Researcher: The target is trehalose phosphatase from bacteria, an enzyme that removes the phosphate from trehalose 6-phosphate; the sequence may be only one domain of it. The target sequence: MSNDRPLIFVDLDDTLFQTARKTPADIEKHVATLDISGNANGYMTNVQKSFAHWLLAHADVVPVTARSVEAYSRVKLPFTAGAICSHGGVMLDVMGRLDPDWNEQMKQTLASYQSRLHELSAATLAIGQEMGFSLRGWVVEEAQLFHYVVTKHNESDDSILTKVLAEMQARGLLDGMHIHGNGNNLAFLPEGLAKRYAVQEWLRRDLAINGERPVLGFGDSITDLGFMDECHWWATPARSQLAKMFVGAAHE

Researcher: The binder is a 68-residue minibinder. The starting sequence: MEYWGYFMLVGGWLFVSLENASPESRQVIKEIQDYYQKYSGLLSEEEVKRELNRLFKKLVKLLKEDNQ

Folding the sequences together gives this model.
């Protein structure tokens, strides 16, 4: 039977809310997220809060986030239509439970990476040590599956991670990976791990259950274009990198 | 508030319609993401920004044509 409510995939951080530093000064802020210690660390403006609740009232809203399931659980918005977490590695149903069929598919997709991710993490740390840099890092594990590598520096200059990355590429260590770098965060994701693939599968299932309906995608970054391209319409905050690139191109 | 036939800036958001997007436009979207995911940490910020700007200009032109 048909369901005519729009289906909306939304990124979370920097799309529906942001840290205090990124929130305009001199305006009222509403807590959107808590850190692991239970302290407020993500905020909405009045407009963001009203918009998010308007979406939740009128659509099936499905988060599509880099956040782990645990980090997602600290988001204070009342999502009830399921979620996609861990860069697309995990699907949660309407009850917030792990989708076992997707988990099994991801185990198959990432099977050849399971030992390699650990080797890659170790190599990254070793290269940093060779260069005289203090690094820390780990392999992100969720739902009994290793997903991707994260590395951070213990220094004062984020460009250290760019130097480490360049050396790893020069050694040919990154075949079959895509790279996500931002500030003090360098991530190596298997090419089969992406928000786009999780959204594609969600849409396949949704079409079978609900028939055709309007589909929208909300994100803030160029990496979100993959899942947003699966949608009929997409939106991005006007202050996002994506919006600036798009509007800049439209005016030149 | 701006309206260009395929996108709108309103309420602090940029909205873009892919409803009429051609296969060529969708291919450029894929090129943008693929380029960024491969090169954003490998090439200088200036090189990445220059190529992204070129690709976004191509996309905007195609989307405008798609919505004629």
């Amino acid at each position: 039977m048909s369901n005519d409510r729009p289906l909306i995939f939304v990124d979370l951080d920097d799309t529906l809310f942001q840290t205090a530093r990124k929130t305009p000064a001199d305006i009222e802020k509403h807590v959107a997220t808590l850190d692991i210690s239970g302290n407020a660390n993500g905020y909405m403006t009045n407009v963001q809060k009203s918009f998010a609740h308007w979406l939740l009232a009128h659509a099936d809203v499905v988060p599509v986030t880099a956040r782990s399931v645990e980090a997602y659980s600290r988001v204070k918005l009342p999502f009830t239509a399921g979620a996609i977490c861990s860069h697309g590695g995990v699907m949660l149903d309407v009850m917030g439970r792990l989708d076992p069929d997707w988990n099994e598919q991801m185990k198959q997709t990432l099977a050849s990476y399971q030992s390699r991710l650990h080797e890659l993490s170790a190599a990254t740390l070793a290269i940093g040590q060779e260069m005289g840099f203090s690094l820390r890092g780990w392999v992100v594990e969720e739902a009994q599956l290793f997903h991707y590598v994260v590395t951070k520096h213990n220094e004062s200059d984020d460009s250290i991670l760019t130097k480490v990355l360049a050396e790893m590429q020069a050694r040919g260590l990154l075949d079959g990976m895509h790279i996500h770098g931002n500030g003090n965060n360098l991530a190596f994701l298997p090419e089969g791990l992406a928000k786009r693939y999780a959204v594609q599968e969600w849409l396949r299932r949704d079409l079978a259950i609900n028939g055709e309906r309007p589909v929208l995608g909300f994100g803030d970054s160029i990496t979100d274009l993959g899942f947003m391209d699966e949608c009929h319409w997409w939106a991005t905050p006007a202050r996002s990198q994506l919006a600036k690139m798009f509007v800049g191109a439209a005016h030149e | 508030m701006e309206y260009w036939g395929y996108f709108m800036l309103v309420g602090g958001w940029l909205f873009v319609s892919l409803e009429n997007a051609s296969p060529e436009s969708r291919q450029v979207i894929k090129e943008i993401q693929d380029y960024y995911q491969k090169y954003s940490g490998l090439l200088s910020e200036e090189e990445v920004k220059r190529e992204l700007n070129r690709l976004f200009k191509k996309l905007v032109k195609l989307l405008k044509e798609d919505n004629q």

Researcher: Where on the target does it sit?

Modeller: On a largely greasy surface. One target helix presents L242, A243, F246, V247 and A250, with F246 near the middle. Beside it runs the strand W233 to P237, then the stretch from I222 to H232, which mixes greasy residues with the acidic D229. A further strand, around H178 to G181, forms the far edge. The binder covers this with two short strands and two helices.

Researcher: How are variants judged?

Modeller: Structures and binding effects alike are computed, the effects being read from the modelled complexes and their interface scores; nothing is measured. A variant predicted to bind better becomes the parent sequence; otherwise the parent stands.

Researcher: Start with L9Q in strand 1 and Q33A in helix 1. Would the binder bind better or worse after these replacements?

Modeller: Far better, by prediction, and both are carried forward. The contacts don't explain it. L9 packs against the target's V247, and Q9 hardly reaches it. Q33 hydrogen-bonds through its side chain to the backbone of the target's T223 and G226, while A33 only grazes I222, L225 and G226. On paper the variant gives up contacts, so the source of the gain stays open.

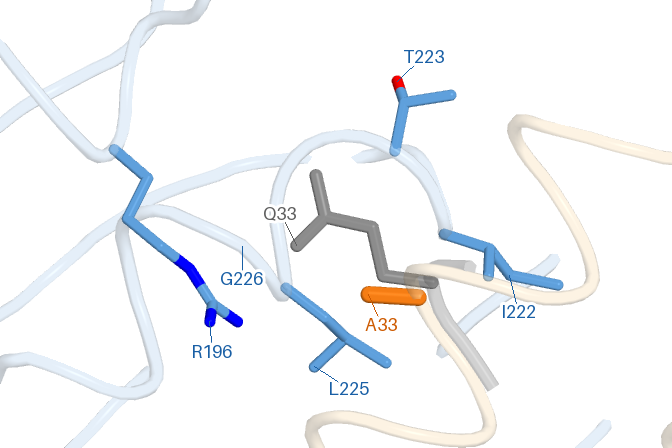
Q33A in helix 1, with the old glutamine in gray, the new alanine in orange and the target's R196, I222, T223, L225 and G226 in blue. Here and below, any dashes link polar atoms that lie close in one sampled model; the discussion ignores those that don't recur across predictions.

Researcher: Next, F7Y in strand 1 and E19I in the loop after strand 2. Is binding to the target tightened or loosened?

Modeller: Tightened, the model suggests, and both replacements join the parent sequence. Y7 keeps the packing of F7 on the target's F246 and A250 and adds a hydrogen bond to H251. I19 packs on H232 as well as W233, where E19 has only W233. A likely reason is that an aromatic ring with a polar tip, and a greasy side chain by W233, both suit their surroundings. The two shares can't be separated.

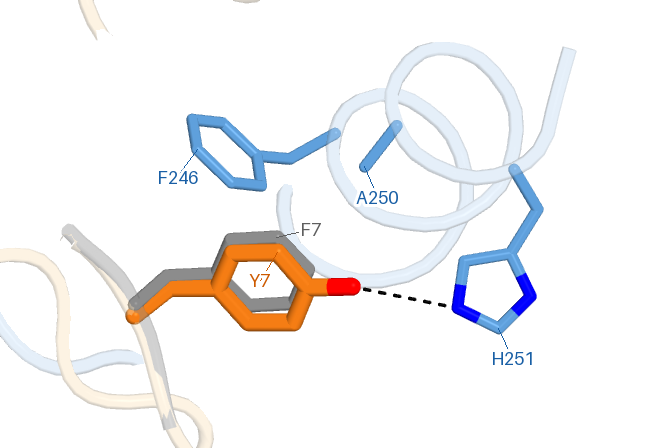
F7Y in strand 1, beside the target's F246, A250 and H251.

Researcher: How does Y7Q, paired with L18I in the loop after strand 2, look for binding?

Modeller: Poor; binding is predicted to get worse. Q7 loses the hydrogen bond to the target's H251 and most of the packing on F246 and A250. I18 keeps its backbone hydrogen bond with H232 and its packing on W234, but trades contact with D229 for H232. The loss of the aromatic ring at 7 is the more visible change, though L18I may contribute.

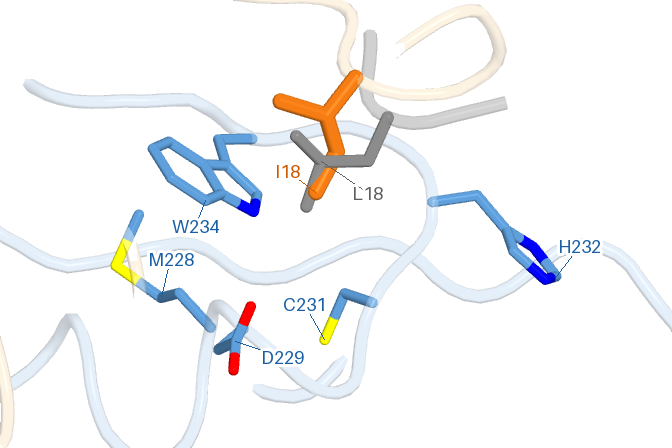
L18I in the loop after strand 2, with the target's M228, D229, C231, H232 and W234.

Researcher: Position 7 again, now Y7E, together with F56Y in helix 2. Better or worse?

Modeller: Much worse, apparently. E7 has no lasting contact with the target, so the packing on F246 and A250 and the bond to H251 all go. Y56 still packs on F246 and picks up A249, but leaves L225, L242 and M245. Probably a charge at 7 and a more polar ring at 56 both fit badly against greasy neighbours; the variant doesn't say which costs more.

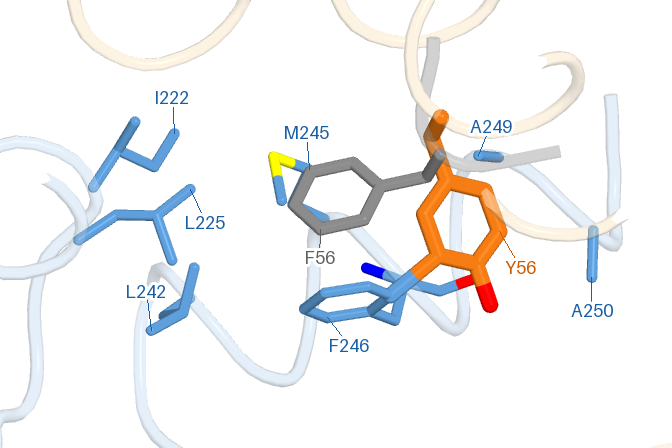
F56Y in helix 2, with the target's I222, L225, L242, M245, F246, A249 and A250.

Researcher: With I29M and G41M, at either end of helix 1, is binding tightened or loosened?

Modeller: Tightened, by the look of the prediction, and both replacements are carried forward. G41 scarcely meets the target's L165; M41 packs on L165, I179, G181 and L186. M29 keeps D229 and exchanges L225 for W234. Nearby, R26 gives up its salt bridge with D229 but hydrogen-bonds to the backbone of C231. The new greasy contacts at 41 are a plausible source of the gain, though I29M comes along with them.

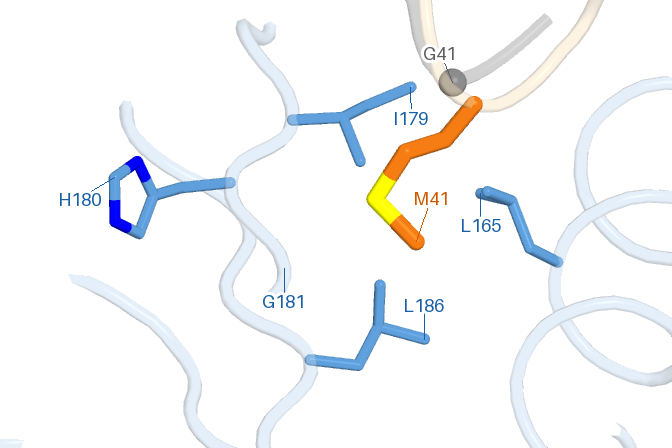
G41M in helix 1, with the target's L165, I179, H180, G181 and L186.

Researcher: How do I19W, in the loop, and V60S, in helix 2, look for binding?

Modeller: Unremarkable, with predicted binding about the same. W19 packs on the target's H232 but drops W233 and the backbone hydrogen bond. S60 makes only light contact with A249 and A250, where V60 packs on both and on F246. Elsewhere, K64 gains a hydrogen bond to the backbone of A250, which may offset some of the loss.

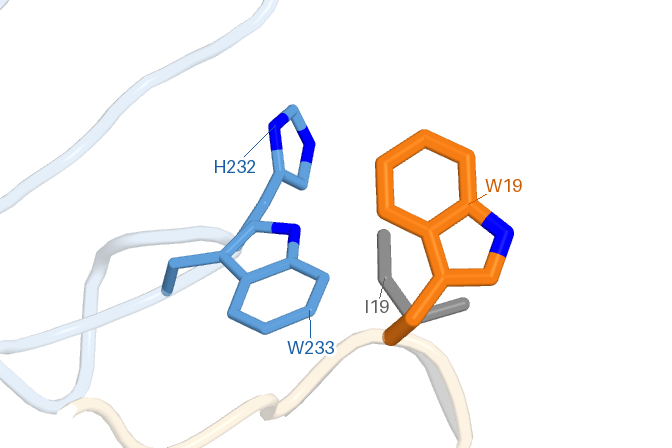
I19W in the loop after strand 2, with the target's H232 and W233.

Researcher: Now G12A, just before strand 2, and L52F, at the start of helix 2. Better or worse?

Modeller: Worse, according to the model. The contacts give little reason. A12 keeps the backbone hydrogen bond with the target's A238. L52 only brushes I222 and M245, and F52 brushes M245 alone. The larger ring earns no packing of its own, and neither replacement can be singled out.

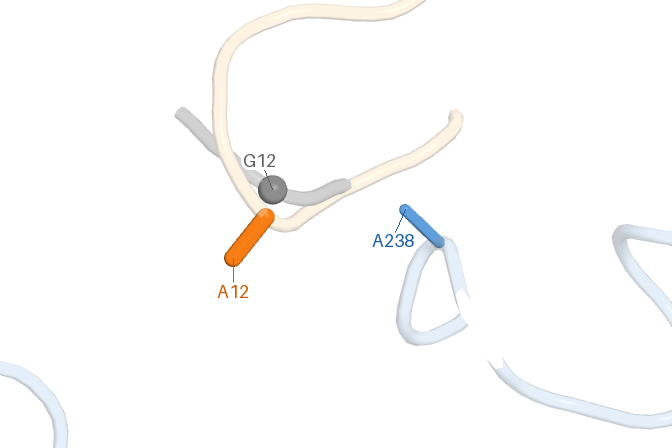
G12A in the loop before strand 2, with the target's A238.

Researcher: With M41T in helix 1 and N53K in helix 2, is binding tightened or loosened?

Modeller: Seemingly neither; the prediction is about level. T41 packs only on the target's G181, losing L165, I179 and L186, and nearby Q37 loses its hydrogen bonds to H178 and I179. K53 gains packing on M245. Perhaps that makes up for part of the loss. Either way, M41 looks less essential than its many contacts imply.

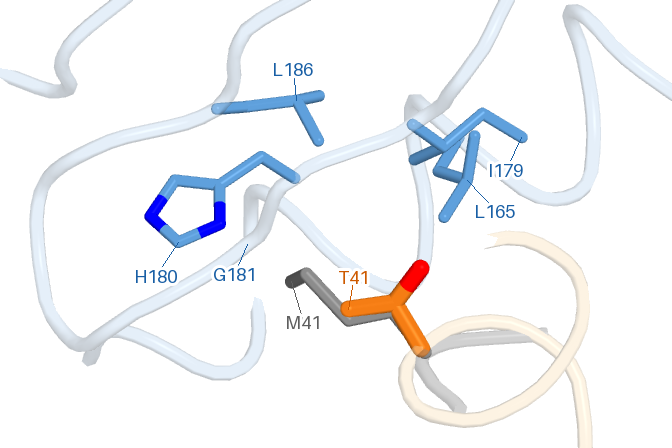
M41T in helix 1, with the target's L165, I179, H180, G181 and L186.

Researcher: How does R26N, at the start of helix 1, look alongside another L52F?

Modeller: Poor; binding is expected to weaken. R26 hydrogen-bonds through its side chain to the backbone of the target's D229 and C231, while N26 barely meets D229. Asparagine is shorter and uncharged, which probably explains the lost reach. But L52F is also present in the earlier losing variant with G12A, so it may share the blame.

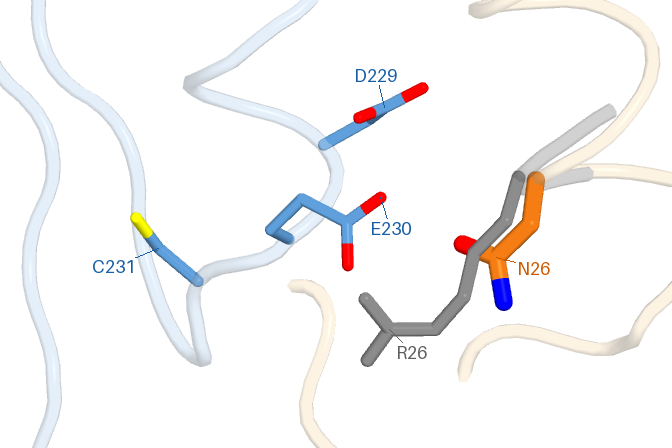
R26N in helix 1, with the target's D229, E230 and C231.

Researcher: I32W in helix 1 and K57L in helix 2: would the binder bind better or worse?

Modeller: Far worse, by prediction, even though W32 packs on the target's L225, L242 and M245 where I32 has L225 alone. K57 packs on A249 and forms a salt bridge with E252; L57 just grazes both. Losing that charge pairing is one likely cost. Whether the bulk of W32 adds another can't be told from this pair.

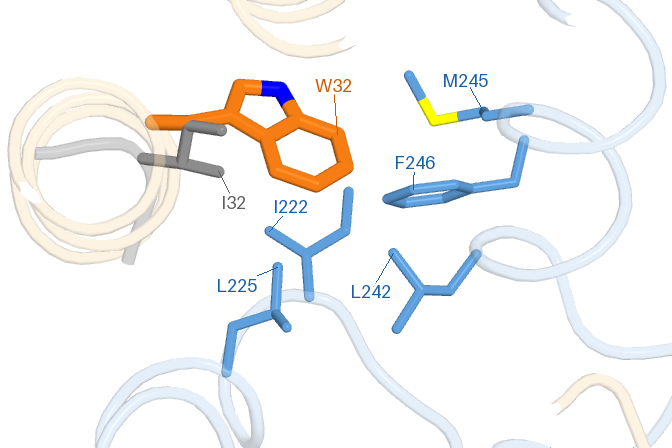
I32W in helix 1, with the target's I222, L225, L242, M245 and F246.

Researcher: With K30D and I32Q, both in helix 1, is binding tightened or loosened?

Modeller: Neither, it seems; the model has them about equal. D30 still packs on the target's R196 and adds a salt bridge with it, but brings a second negative charge close to D229. Those effects may roughly cancel. Q32 keeps the packing on L225, so this spot appears to accept a polar side chain.

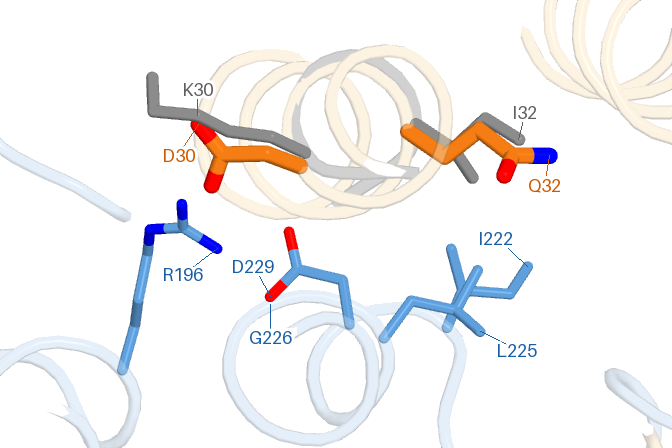
K30D and I32Q in helix 1, with the target's R196, I222, L225, G226 and D229.

Researcher: How do G12E and I19V, in the loops on either side of strand 2, look for binding?

Modeller: Unremarkable; predicted binding is roughly unchanged. E12 keeps the backbone hydrogen bond with the target's A238, a contact that doesn't depend on the side chain. V19 keeps its backbone hydrogen bond with H232 and its packing on W233, losing only the packing on H232. Valine is a slightly smaller greasy residue, so a small effect is plausible.

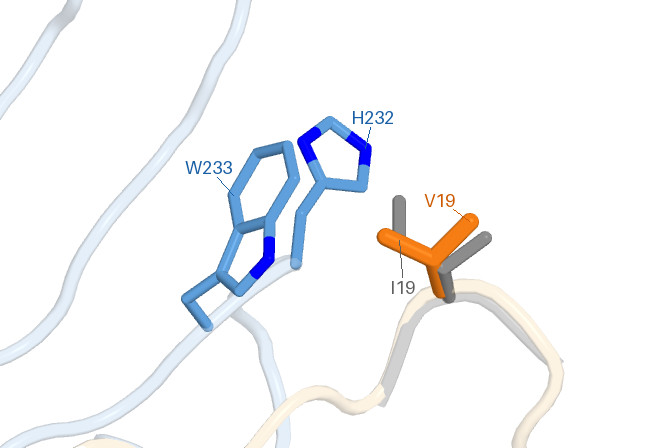
I19V in the loop after strand 2, with the target's H232 and W233.

Researcher: Then E2Y, near the start of the chain, and L14Q in strand 2. Better or worse?

Modeller: Worse, the prediction says. L14 packs on the target's W234, T236, A243, F246 and V247. Q14 keeps T236, A243 and F246, and its side chain hydrogen-bonds to W234 and the backbone of A243. Those new bonds apparently don't repay putting a polar group among greasy residues. E2 merely brushes H251 and Y2 makes no stable contact, so position 2 offers less of an explanation.

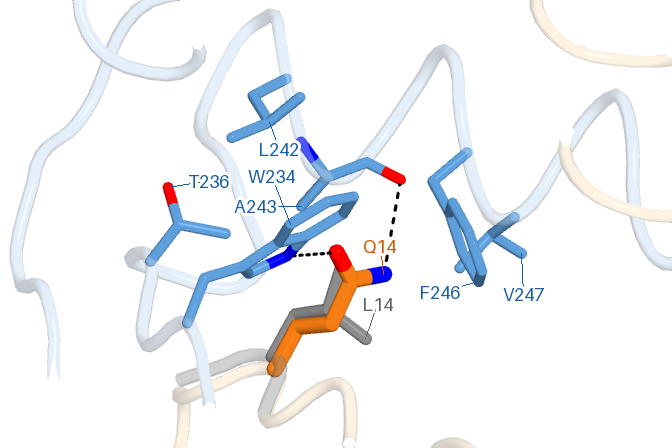
L14Q in strand 2, with the target's W234, T236, L242, A243, F246 and V247.

Researcher: With Y7E back, now beside K57R in helix 2, is binding tightened or loosened?

Modeller: Loosened, as modelled. E7 only skims the target's F246 and A250, where Y7 packs on both. R57 keeps the salt bridge with E252 and the packing on A249, losing just the packing on E252. The acidic residue at 7 is the likelier problem, since the positive charge at 57 is preserved, but the variant doesn't isolate it.

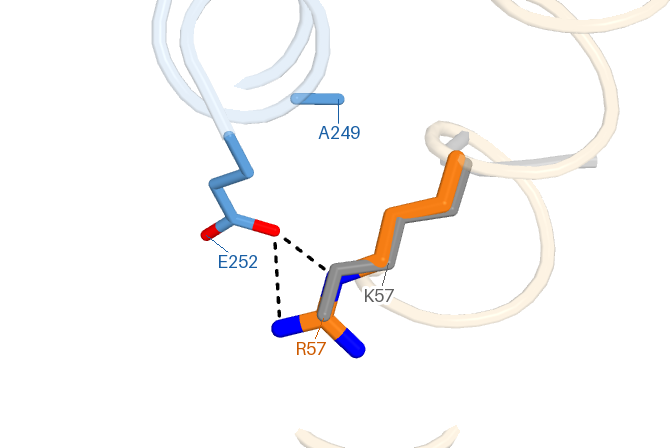
K57R in helix 2, with the target's A249 and E252.

Researcher: How does V16R in strand 2 look, together with E2S?

Modeller: Very poor; binding is predicted to deteriorate sharply. R16 keeps the backbone hydrogen bond with the target's W234 and packs on it, but loses F246. Y6 and Y7 lose F246 too, and L14 loses V247. A long, charged side chain probably sits badly in this greasy patch. S2 gives up only a light touch on H251, though its share isn't tested separately.

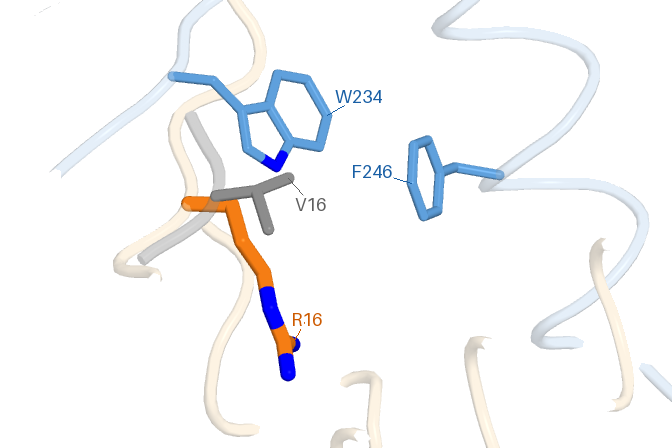
V16R in strand 2, with the target's W234 and F246.

Researcher: W13H in strand 2 and L63W in helix 2: better or worse?

Modeller: Far worse, it appears. W13 packs on the target's T15, F51, F218, A235, T236 and P237; H13 holds only F51, T236 and P237. Histidine is smaller and more polar, so it likely fills this pocket less well. W63 still packs on F246, as L63 does, but its bulk could also matter.

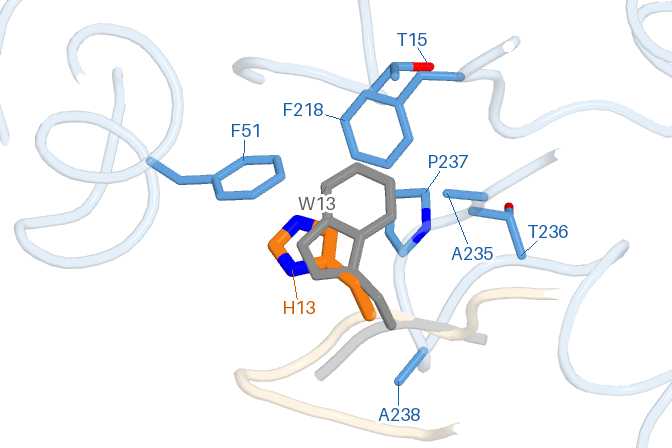
W13H in strand 2, with the target's T15, F51, F218, A235, T236, P237 and A238.

Researcher: With E2Y again, now with L18S in the loop, is binding tightened or loosened?

Modeller: Seemingly neither; the two are predicted to be similar. L18 packs on the target's D229, H232 and W234. S18 loses that packing but keeps the backbone hydrogen bond with H232 and adds one to W234, which may compensate. E2Y is tolerated here, which points more firmly to L14Q as the trouble in their shared variant.

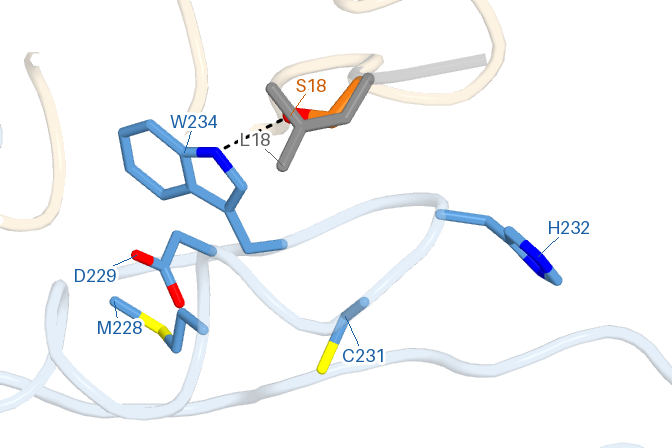
L18S in the loop after strand 2, with the target's M228, D229, C231, H232 and W234.

Researcher: How do V16M in strand 2 and R26H in helix 1 look for binding?

Modeller: Poor; the model expects weaker binding. M16 keeps every listed contact of V16, on the target's W234 and F246. H26 hydrogen-bonds to D229 and packs on it, but no longer reaches the backbone of C231, and I19 loses its backbone hydrogen bond with H232. The shorter side chain at 26 is a plausible cause, though M16 isn't cleared.

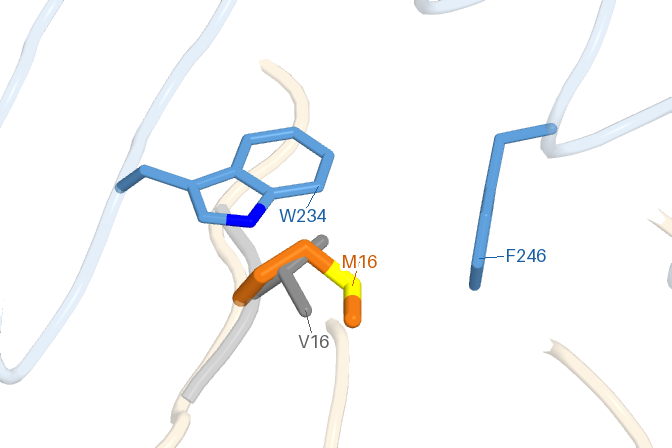
V16M in strand 2, with the target's W234 and F246.

Researcher: Which sequence stands at the end?

Modeller: The parent carrying L9Q, Q33A, F7Y, E19I, I29M and G41M, predicted to bind far better than the start. The final sequence: MEYWGYYMQVGGWLFVSLINASPESRQVMKEIADYYQKYSMLLSEEEVKRELNRLFKKLVKLLKEDNQ

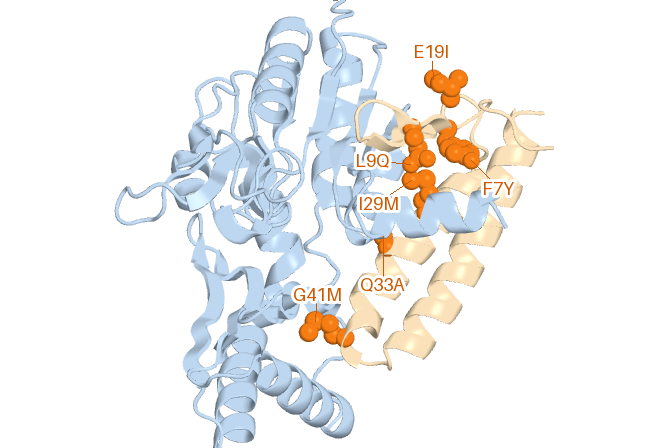
The whole final complex, target in pale blue and binder in pale orange, with the replaced side chains at 7, 9, 19, 29, 33 and 41 as orange spheres.

Researcher: So what does this target want from a binder?

Modeller: The predictions favor greasy side chains around the target's F246 and along its W233 to P237 strand. At binder position 13 they favor a large aromatic, tryptophan over histidine. Position 14 wants a greasy residue such as leucine, and glutamine's extra hydrogen bonds don't rescue it. At 16, valine is the safe choice: arginine and methionine both come out behind, each with a partner edit.

Position 7 wants an aromatic. Glutamine once and glutamate twice sit in losing variants. Tyrosine arrives with a gain, but its bond to H251 is absent from the final model, so the packing is the steadier feature.

Researcher: And the charged positions?

Modeller: Keep arginine at 26, where it reaches the backbone of D229 and C231; asparagine and histidine both appear in weaker variants. Keep lysine at 57, opposite E252. Leucine loses that pairing, and arginine keeps it, so arginine's losing variant may owe more to Y7E.

Researcher: Where is there freedom?

Modeller: Position 19 takes isoleucine, valine or tryptophan, and 18 takes serine. Position 32 accepts glutamine, and 30 accepts lysine or aspartate. Methionine at 41 comes with a gain, yet threonine scores about level beside N53K. Avoid phenylalanine at 52, which is in two losing variants, and don't count contacts alone: Q33A with L9Q loses several and still gives a large predicted gain.